Nanobody mutations at the Gar1 interface

The site on Gar1, an H/ACA RNA-protein complex protein from Caldiarchaeum subterraneum, poses a problem of mixed chemistry. Its strands set leucine, proline and tyrosine beside acidic residues, while its loops carry serines and mostly basic side chains. A binder has to cover the nonpolar surface without burying charges that lack partners.

Target sequence: MRRHCGRLARSKPPSSRRLLLLGEAARVGERTIVVKARVVPRLAAKVFDSRGREVGYVSNVFGPVAGPLVSVKPVAEKTVKEGEPLYTEKH

Starting nanobody (VHH): QVQLQESGGGLEQPGGSLRLSCATSGVNFKQAVVGWYRQAPGKQRELVATFLRGDMTAYADFVEGRFTISRDNAKNTVYLQMNGLRPEDTAVYYCHAWVLEPRRNTFKRYWGQGTQVTVSS

The two are predicted to dock like this:
Amino acid sequence: MRRHCGRLARSKPPSSRRLLLLGEAARVGERTIVVKARVVPRLAAKVFDSRGREVGYVSNVFGPVAGPLVSVKPVAEKTVKEGEPLYTEKH
Amino acid sequence: QVQLQESGGGLEQPGGSLRLSCATSGVNFKQAVVGWYRQAPGKQRELVATFLRGDMTAYADFVEGRFTISRDNAKNTVYLQMNGLRPEDTAVYYCHAWVLEPRRNTFKRYWGQGTQVTVSS
């Protein structure tokens, strides 16, 4: 057991998450955010905005194979901007 | 005008370390997502680690605690400390920014030129 590690450790990362880029918001409506997806998420997966705040969940995956689209059902109103990167959890 | 300039890539042995730097200009970190992507030959670019808007960070699962993103706000520089390097970390590493454009209230993307990291066994 090392006494040096217990006093003023510089290992204090701020809030961090294990996320992947879902894609960017293509259309932001009052009831749905449409995302140009970079990955195909699971239904009901949580979605986070560019500040890391939970903004909704995946409600649908649709569109062409070459450019899939994802519907996100918001849990908070009108905080997401067009073009904003949105994130999801792998698990 | 946004500019991103990477440096610090090179050749390392497995288990080695490198520190990448991304010098930024024209970026307000409160209004930007700035971080690191990588692209191995024949693969798509993938997120490695990033600052979200503000101070929160995010990491890809494959990082497994080996890499740490940090920044020096006075120098407008974002760093990636890479420890425990493995041959599968061999890739071009890119600094990337999503910057909120104030007039259009929308995000614009910027890429750096890339810096090569090679981990040979």

Numbering is sequential along each chain and follows no antibody scheme. Mutations are always in the binder, and each candidate is made from and compared with the working design, the best so far. All structures and binding effects here come from computation, not measurement.

The first candidate carries L100Y and F107W in CDR3, and its predicted engagement of the target intensifies. Y100 lies against target K81, as the leucine does. W107 keeps the phenylalanine's contacts with target G83, E84 and P85 and trades K81 for S50. The larger ring may span this surface better, though neither mutation is tested alone. Both enter the working design.

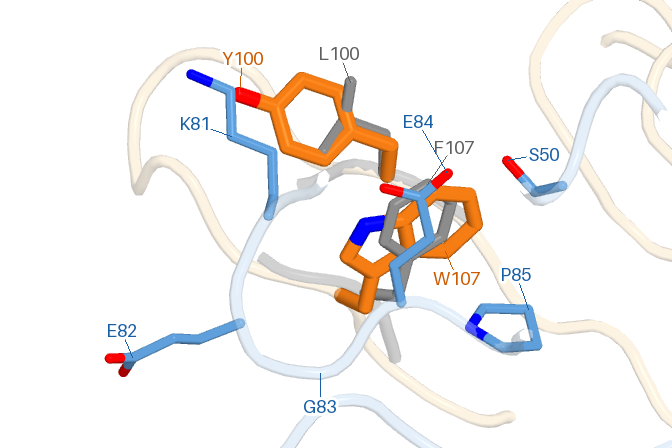
F107W and L100Y near target S50 and K81 to P85, with old side chains gray, new ones orange and target residues blue. Each close-up shows one of several predicted models, with close polar atoms joined by dashes; the discussion ignores those that don't recur across predictions.

R53F with W107F renders the binder far less potent at binding the target in the model. In CDR2, R53 makes hydrogen bonds to target S50, including one between backbones, and a salt bridge to target E84, whereas F53 only leans on target R51. F107 finds no stable contact, and the binder shifts. Losing two footholds together probably explains the drop.

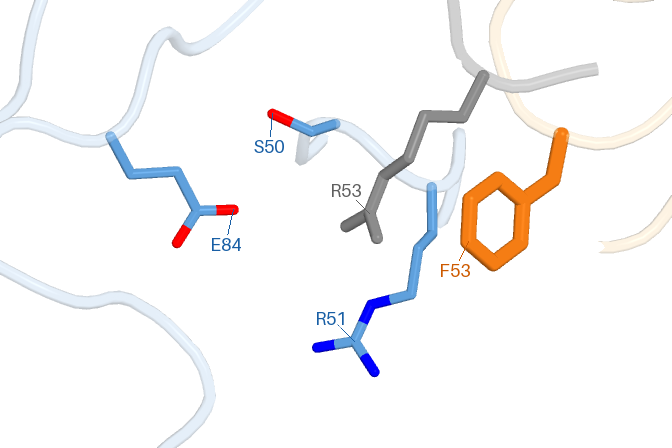
R53F beside target S50, R51 and E84.

Combining Y59M, Y100L and R109Q yields a binder expected to grip the target less firmly than the working design. Position 59 in CDR2 exchanges a backbone hydrogen bond with target L19 for one with K90, and L100 still meets target K81. In CDR3, Q109 replaces a like-charge approach to target R38 with a hydrogen bond. These exchanges do not clearly explain the loss.

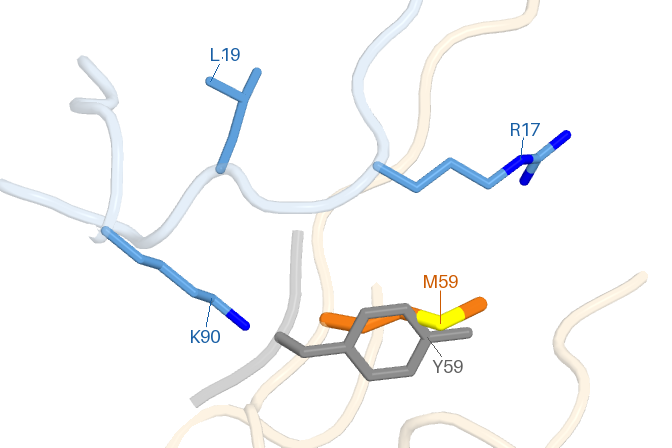
Y59M with target R17, L19 and K90.

With R53V, A58I and N105D in place, the binder is predicted to bind the target more tightly. V53 keeps the backbone bond to target S50 and gives up the E84 salt bridge, but no longer sets a positive charge beside target R51. I58 in CDR2 adds target S16 to the alanine's contacts with L19 and Y87. In CDR3, D105 turns a glancing contact with target K81 into a salt bridge. Any of these could help, and all three join the working design.

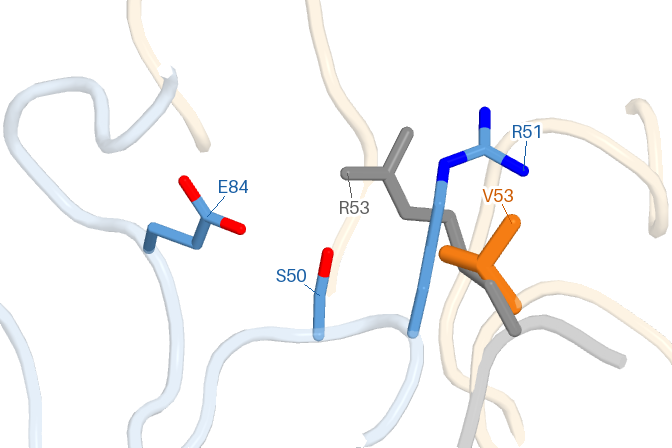
R53V beside target S50, R51 and E84.

L52V with T57S, both in CDR2, is computed to be an affinity-reducing change. The shorter V52 retains target Y87 but no longer reaches S50, and S57 loses the backbone hydrogen bond to target S16. The loop appears less well seated, though the two effects cannot be separated here.

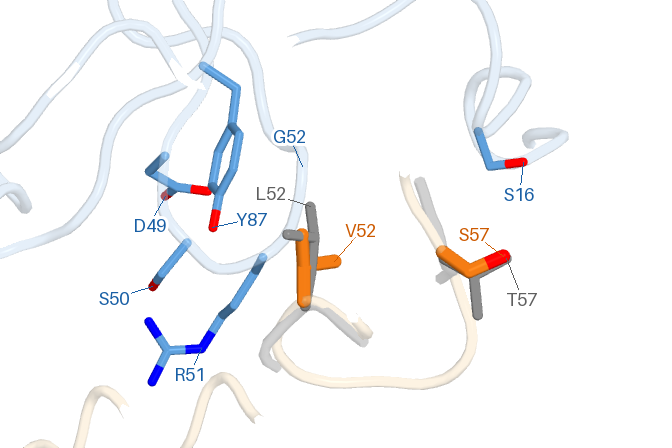
L52V and T57S near target S16, D49 to G52 and Y87.

The L52V, I58D and R109K mutant should bind the target far less avidly than the working design. D58 leaves target L19 and Y87 for L20, the L21 backbone and a salt bridge with R38, and the binder moves. V52 again loses target S50, while K109 keeps the salt bridge to target E24. A carboxylate plausibly suits the isoleucine's largely nonpolar seat poorly.

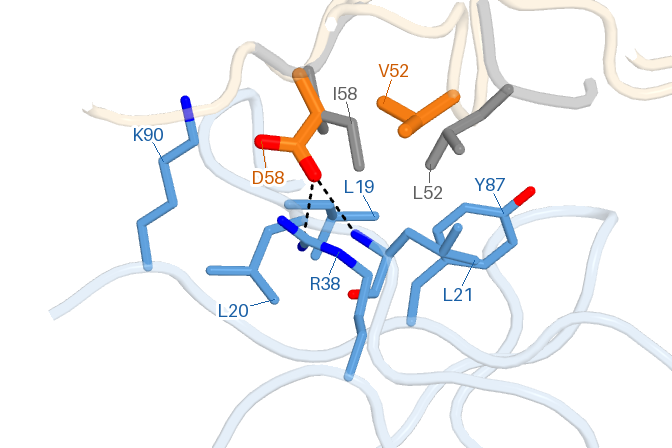
I58D and L52V with target L19 to L21, R38, Y87 and K90, the old binder overlaid on the new pose.

With V33Y in CDR1 and W107L, predicted engagement of the target wanes sharply. In the working design, V33 touches target P85, and W107 spans target S50 and K81 to P85. The mutant cannot be placed reliably, so its contacts are unknown. Crowding by tyrosine and loss of the broad tryptophan ring are both possible causes.

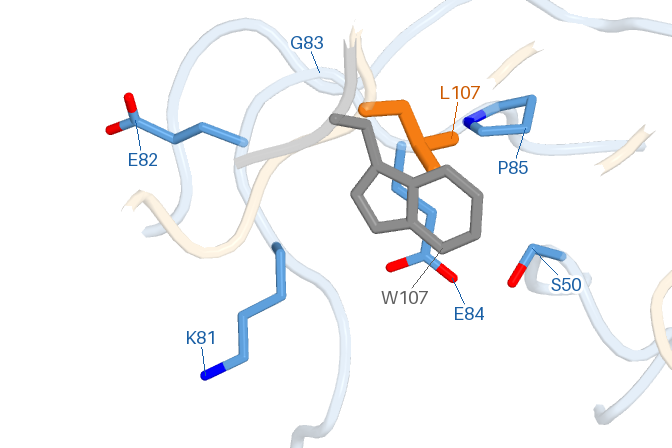
W107L overlaid on the earlier pose, with target S50 and K81 to P85.

V33I with R109E is predicted to render the binder less potent at binding the target. I33 meets target S50 and Y87 in place of P85. The charge reversal at 109 moves its salt bridge from target E24 to R38, and binder Y59 loses its bond to target K90. The new pairings apparently do not repay the old ones.

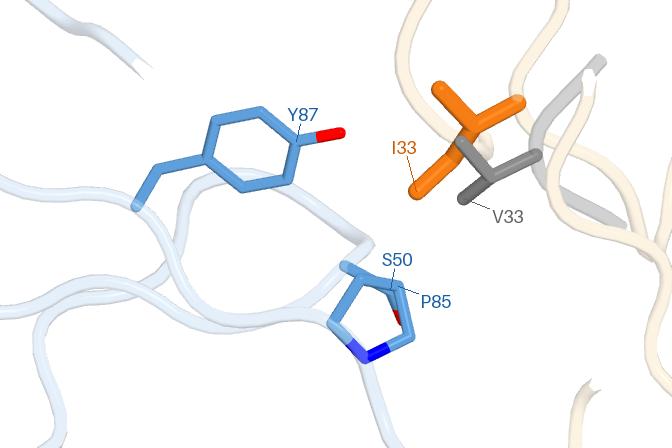
V33I among target S50, P85 and Y87.

Together, V53R, W98E and R109H yield a binder modelled to grip the target far less firmly. R53 regains target E84 but brings its charge back beside R51. In CDR3, W98 covers target L21, E24 and P85, whereas E98 rests only on P85 and puts an acid near E24. H109 touches target E24 without a salt bridge. Lost coverage and like-charge repulsion probably add up.

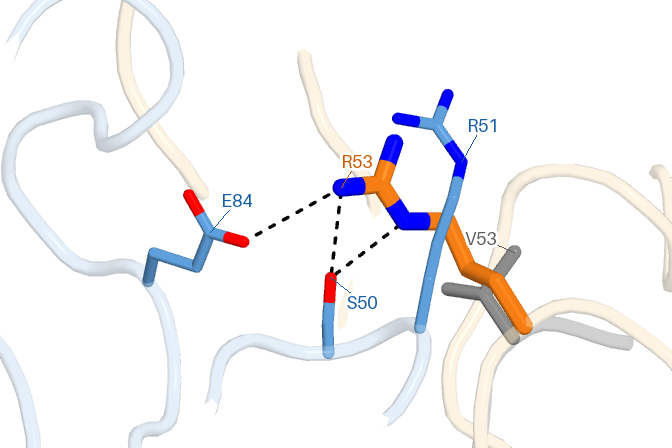
V53R beside target S50, R51 and E84.

Once V33E, Y59N and R109K are introduced, the binder is expected to bind the target about as before. E33 keeps target P85 and adds hydrogen bonds to S50 and Y87, which may offset the cost of burying a charge. N59 preserves the backbone bond to target K90, and K109 the salt bridge to target E24. The working design stays as it is.

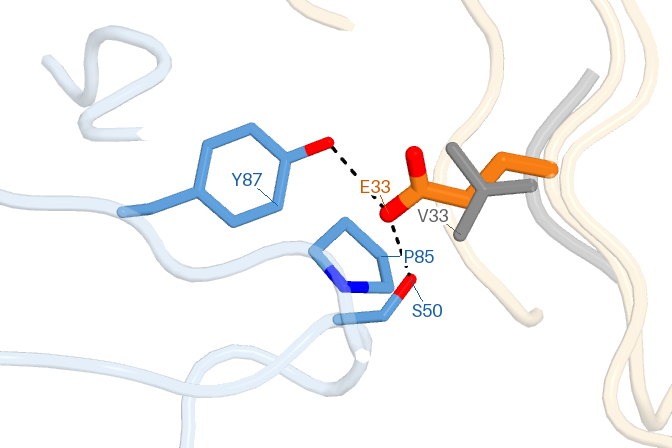
V33E among target S50, P85 and Y87.

The V33I, V53P and W98I variant is a strongly affinity-reducing change in the model. Proline has no amide hydrogen, and P53 loses the backbone bond to target S50. I98 keeps target P85 but not L21 or E24, and I33 moves from target P85 to S50. Both the lost bond and the missing aromatic surface may contribute.

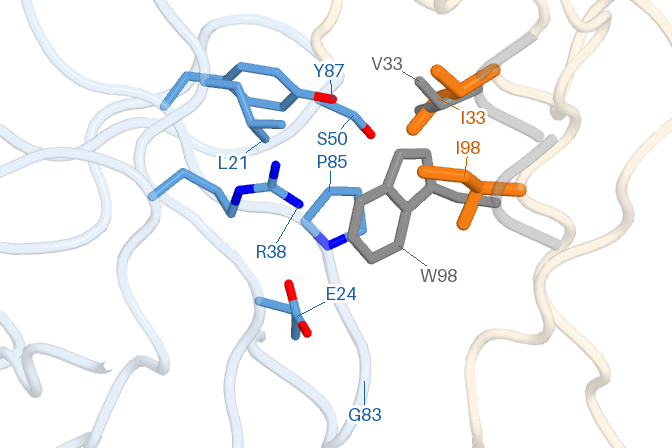
W98I and V33I with target residues including L21, E24, S50 and P85.

The T57S and Y100H mutant should bind the target much as the working design does. Position 57 moves its backbone hydrogen bond from target S16 to S15, and H100 only grazes target K81, where tyrosine makes fuller contact. Neither original side chain seems essential, but the pair is not carried forward.

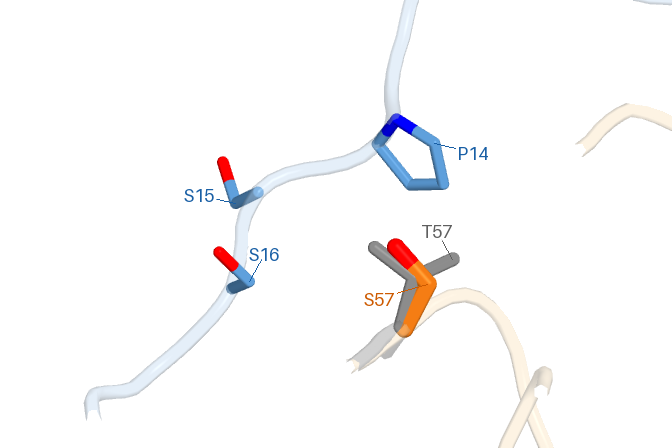
T57S with target P14, S15 and S16, the old binder overlaid on the new pose.

With L52I and T57P, computed engagement of the target persists essentially unchanged. I52 keeps target S50 and Y87 and adds R51, while P57 loses the bond to target S16 and has no lasting partner. That bond is either minor or compensated. Neither mutation is kept.

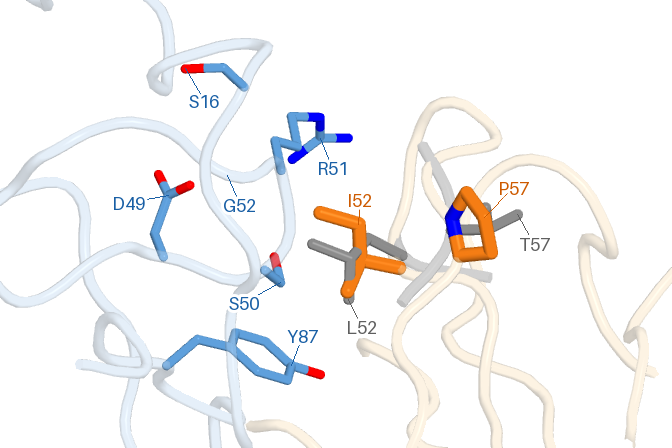
L52I and T57P near target S16, D49 to G52 and Y87.

T57I, T106R and R109Q render the binder neither more nor less potent in predicted binding. I57 lets go of target S16, R106 rests against target E82 instead of bonding to its backbone, and Q109 only brushes target E24 and R38. The salt bridge from 109 thus looks dispensable. The working design is unchanged.

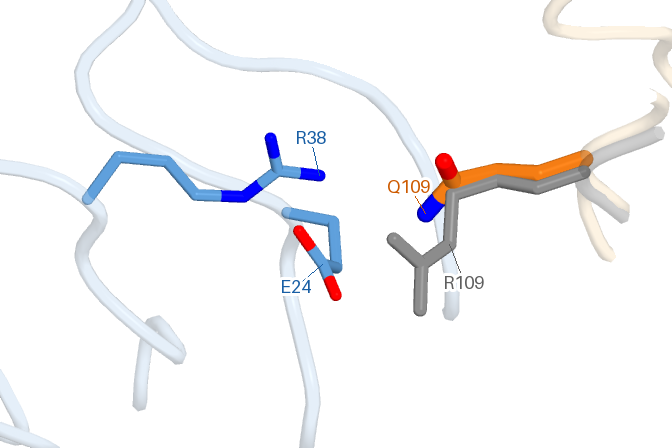
R109Q with target E24 and R38.

A32S, Y100D and R109Q yield a binder expected to grip the target about as firmly. Position 32 in CDR1 has no regular target contact before or after. D100 forms a salt bridge with target K81 as binder D105 loses its own, suggesting that one acid stands in for the other. Q109 meets target E24 through a hydrogen bond instead of a salt bridge. These mutations are set aside.

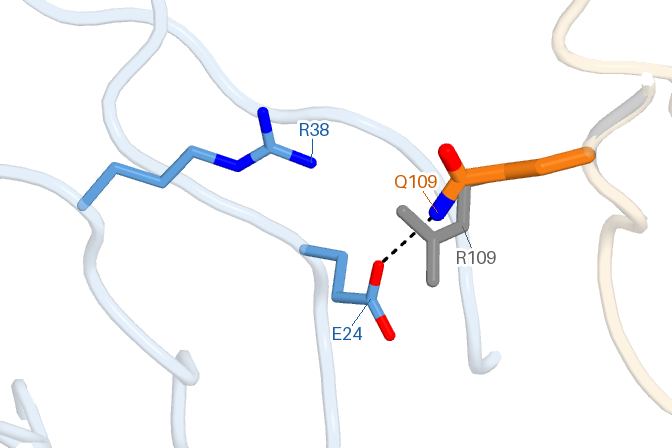
R109Q with target E24 and R38, the old binder overlaid on the new pose.

With I58F and T106I, the binder is predicted to bind the target more loosely. F58 keeps target L19 and gains L20 but loses S16 and Y87, so the ring may fit less well than a branched chain. I106 touches target E82 but lacks threonine's hydroxyl for bonding to its backbone. T106R also loses that bond in a neutral candidate, which points tentatively to position 58.

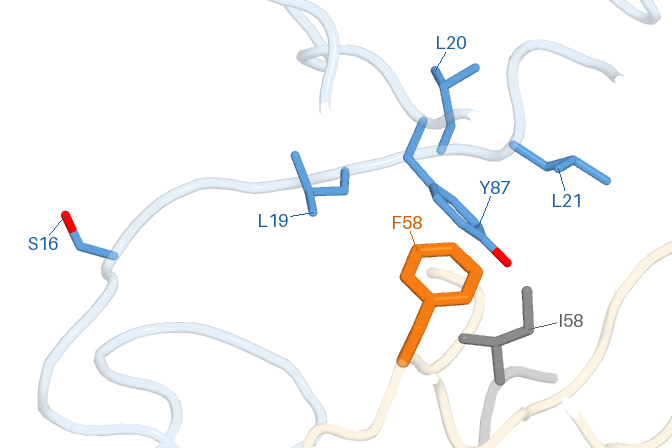
I58F with target S16, L19 to L21 and Y87.

The L52V, Y59N and R109Y variant is modelled as an affinity-reducing change. V52 holds target Y87 without S50, N59 keeps the backbone bond to target K90, and Y109 trades the salt bridge with target E24 for a faint contact. Every candidate containing L52V fares worse, which casts suspicion on valine without isolating it.

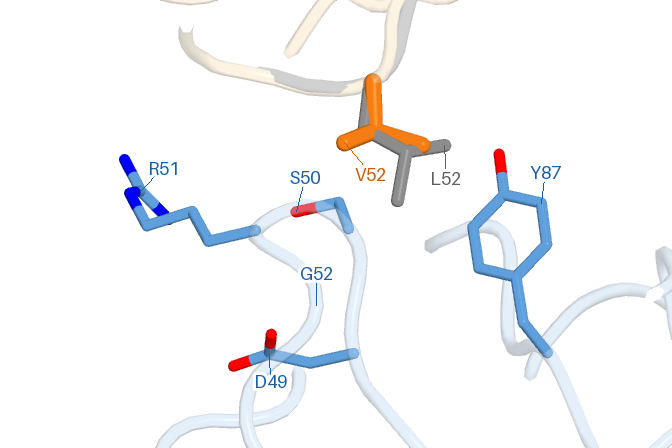
L52V near target D49 to G52 and Y87.

The L52K, T57S and D105N mutant should bind the target about as well as the working design. K52 and S57 lose their positions' stable contacts, and N105 meets target K81 with a hydrogen bond instead of a salt bridge. Binder V53 releases target S50, but binder G54 pairs with the backbone of target R51. This rearrangement may compensate, so leucine at 52 is not a strict requirement. The mutations are not retained.

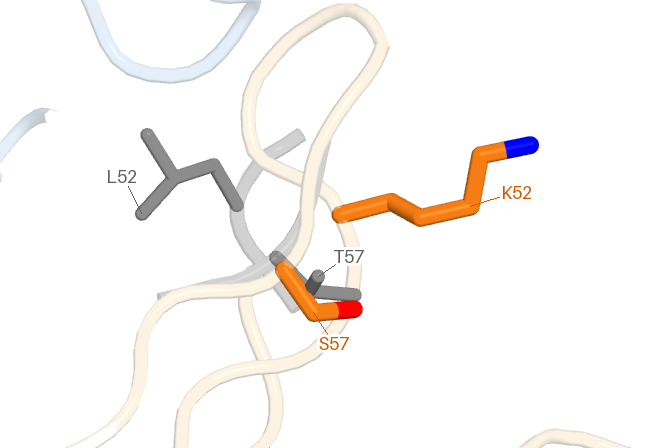
L52K and T57S, the old binder overlaid on the new pose, with no target residue near enough to draw.

The best design overall is the fourth candidate, carrying R53V, A58I, L100Y, N105D and F107W. Its modelled interface is confident, and it is predicted to bind far better than the starting nanobody.

Final sequence: QVQLQESGGGLEQPGGSLRLSCATSGVNFKQAVVGWYRQAPGKQRELVATFLVGDMTIYADFVEGRFTISRDNAKNTVYLQMNGLRPEDTAVYYCHAWVYEPRRDTWKRYWGQGTQVTVSS

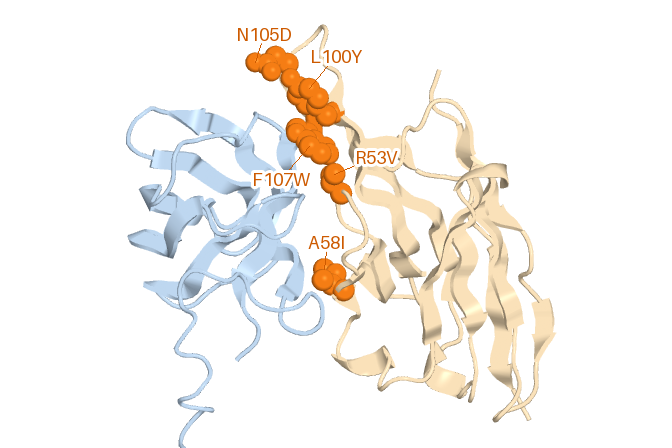
The final complex, with the target pale blue, the binder pale orange and side chains that differ from the start as orange spheres.

The predictions favor a binder with broad aromatic side chains in CDR3 and aliphatic ones in CDR2, although each preference is inferred from grouped mutations. W98 covers target L21, E24 and P85, and W107 spans target S50 and K81 to P85. I58 suits target L19 and Y87, leucine or isoleucine at 52 reaches target S50 and Y87, and a small, uncharged V53 keeps a backbone bond to target S50. An acid at 105 or 100 can pair with target K81, though a neutral hydrogen bond also appears to serve.

Binder positions 57 and 100 tolerate several side chains, and 109 accepts lysine or glutamine. The predictions weigh against candidates that replace either tryptophan, or that put aspartate or phenylalanine at 58, valine at 52, arginine, phenylalanine or proline at 53, or isoleucine or tyrosine at 33.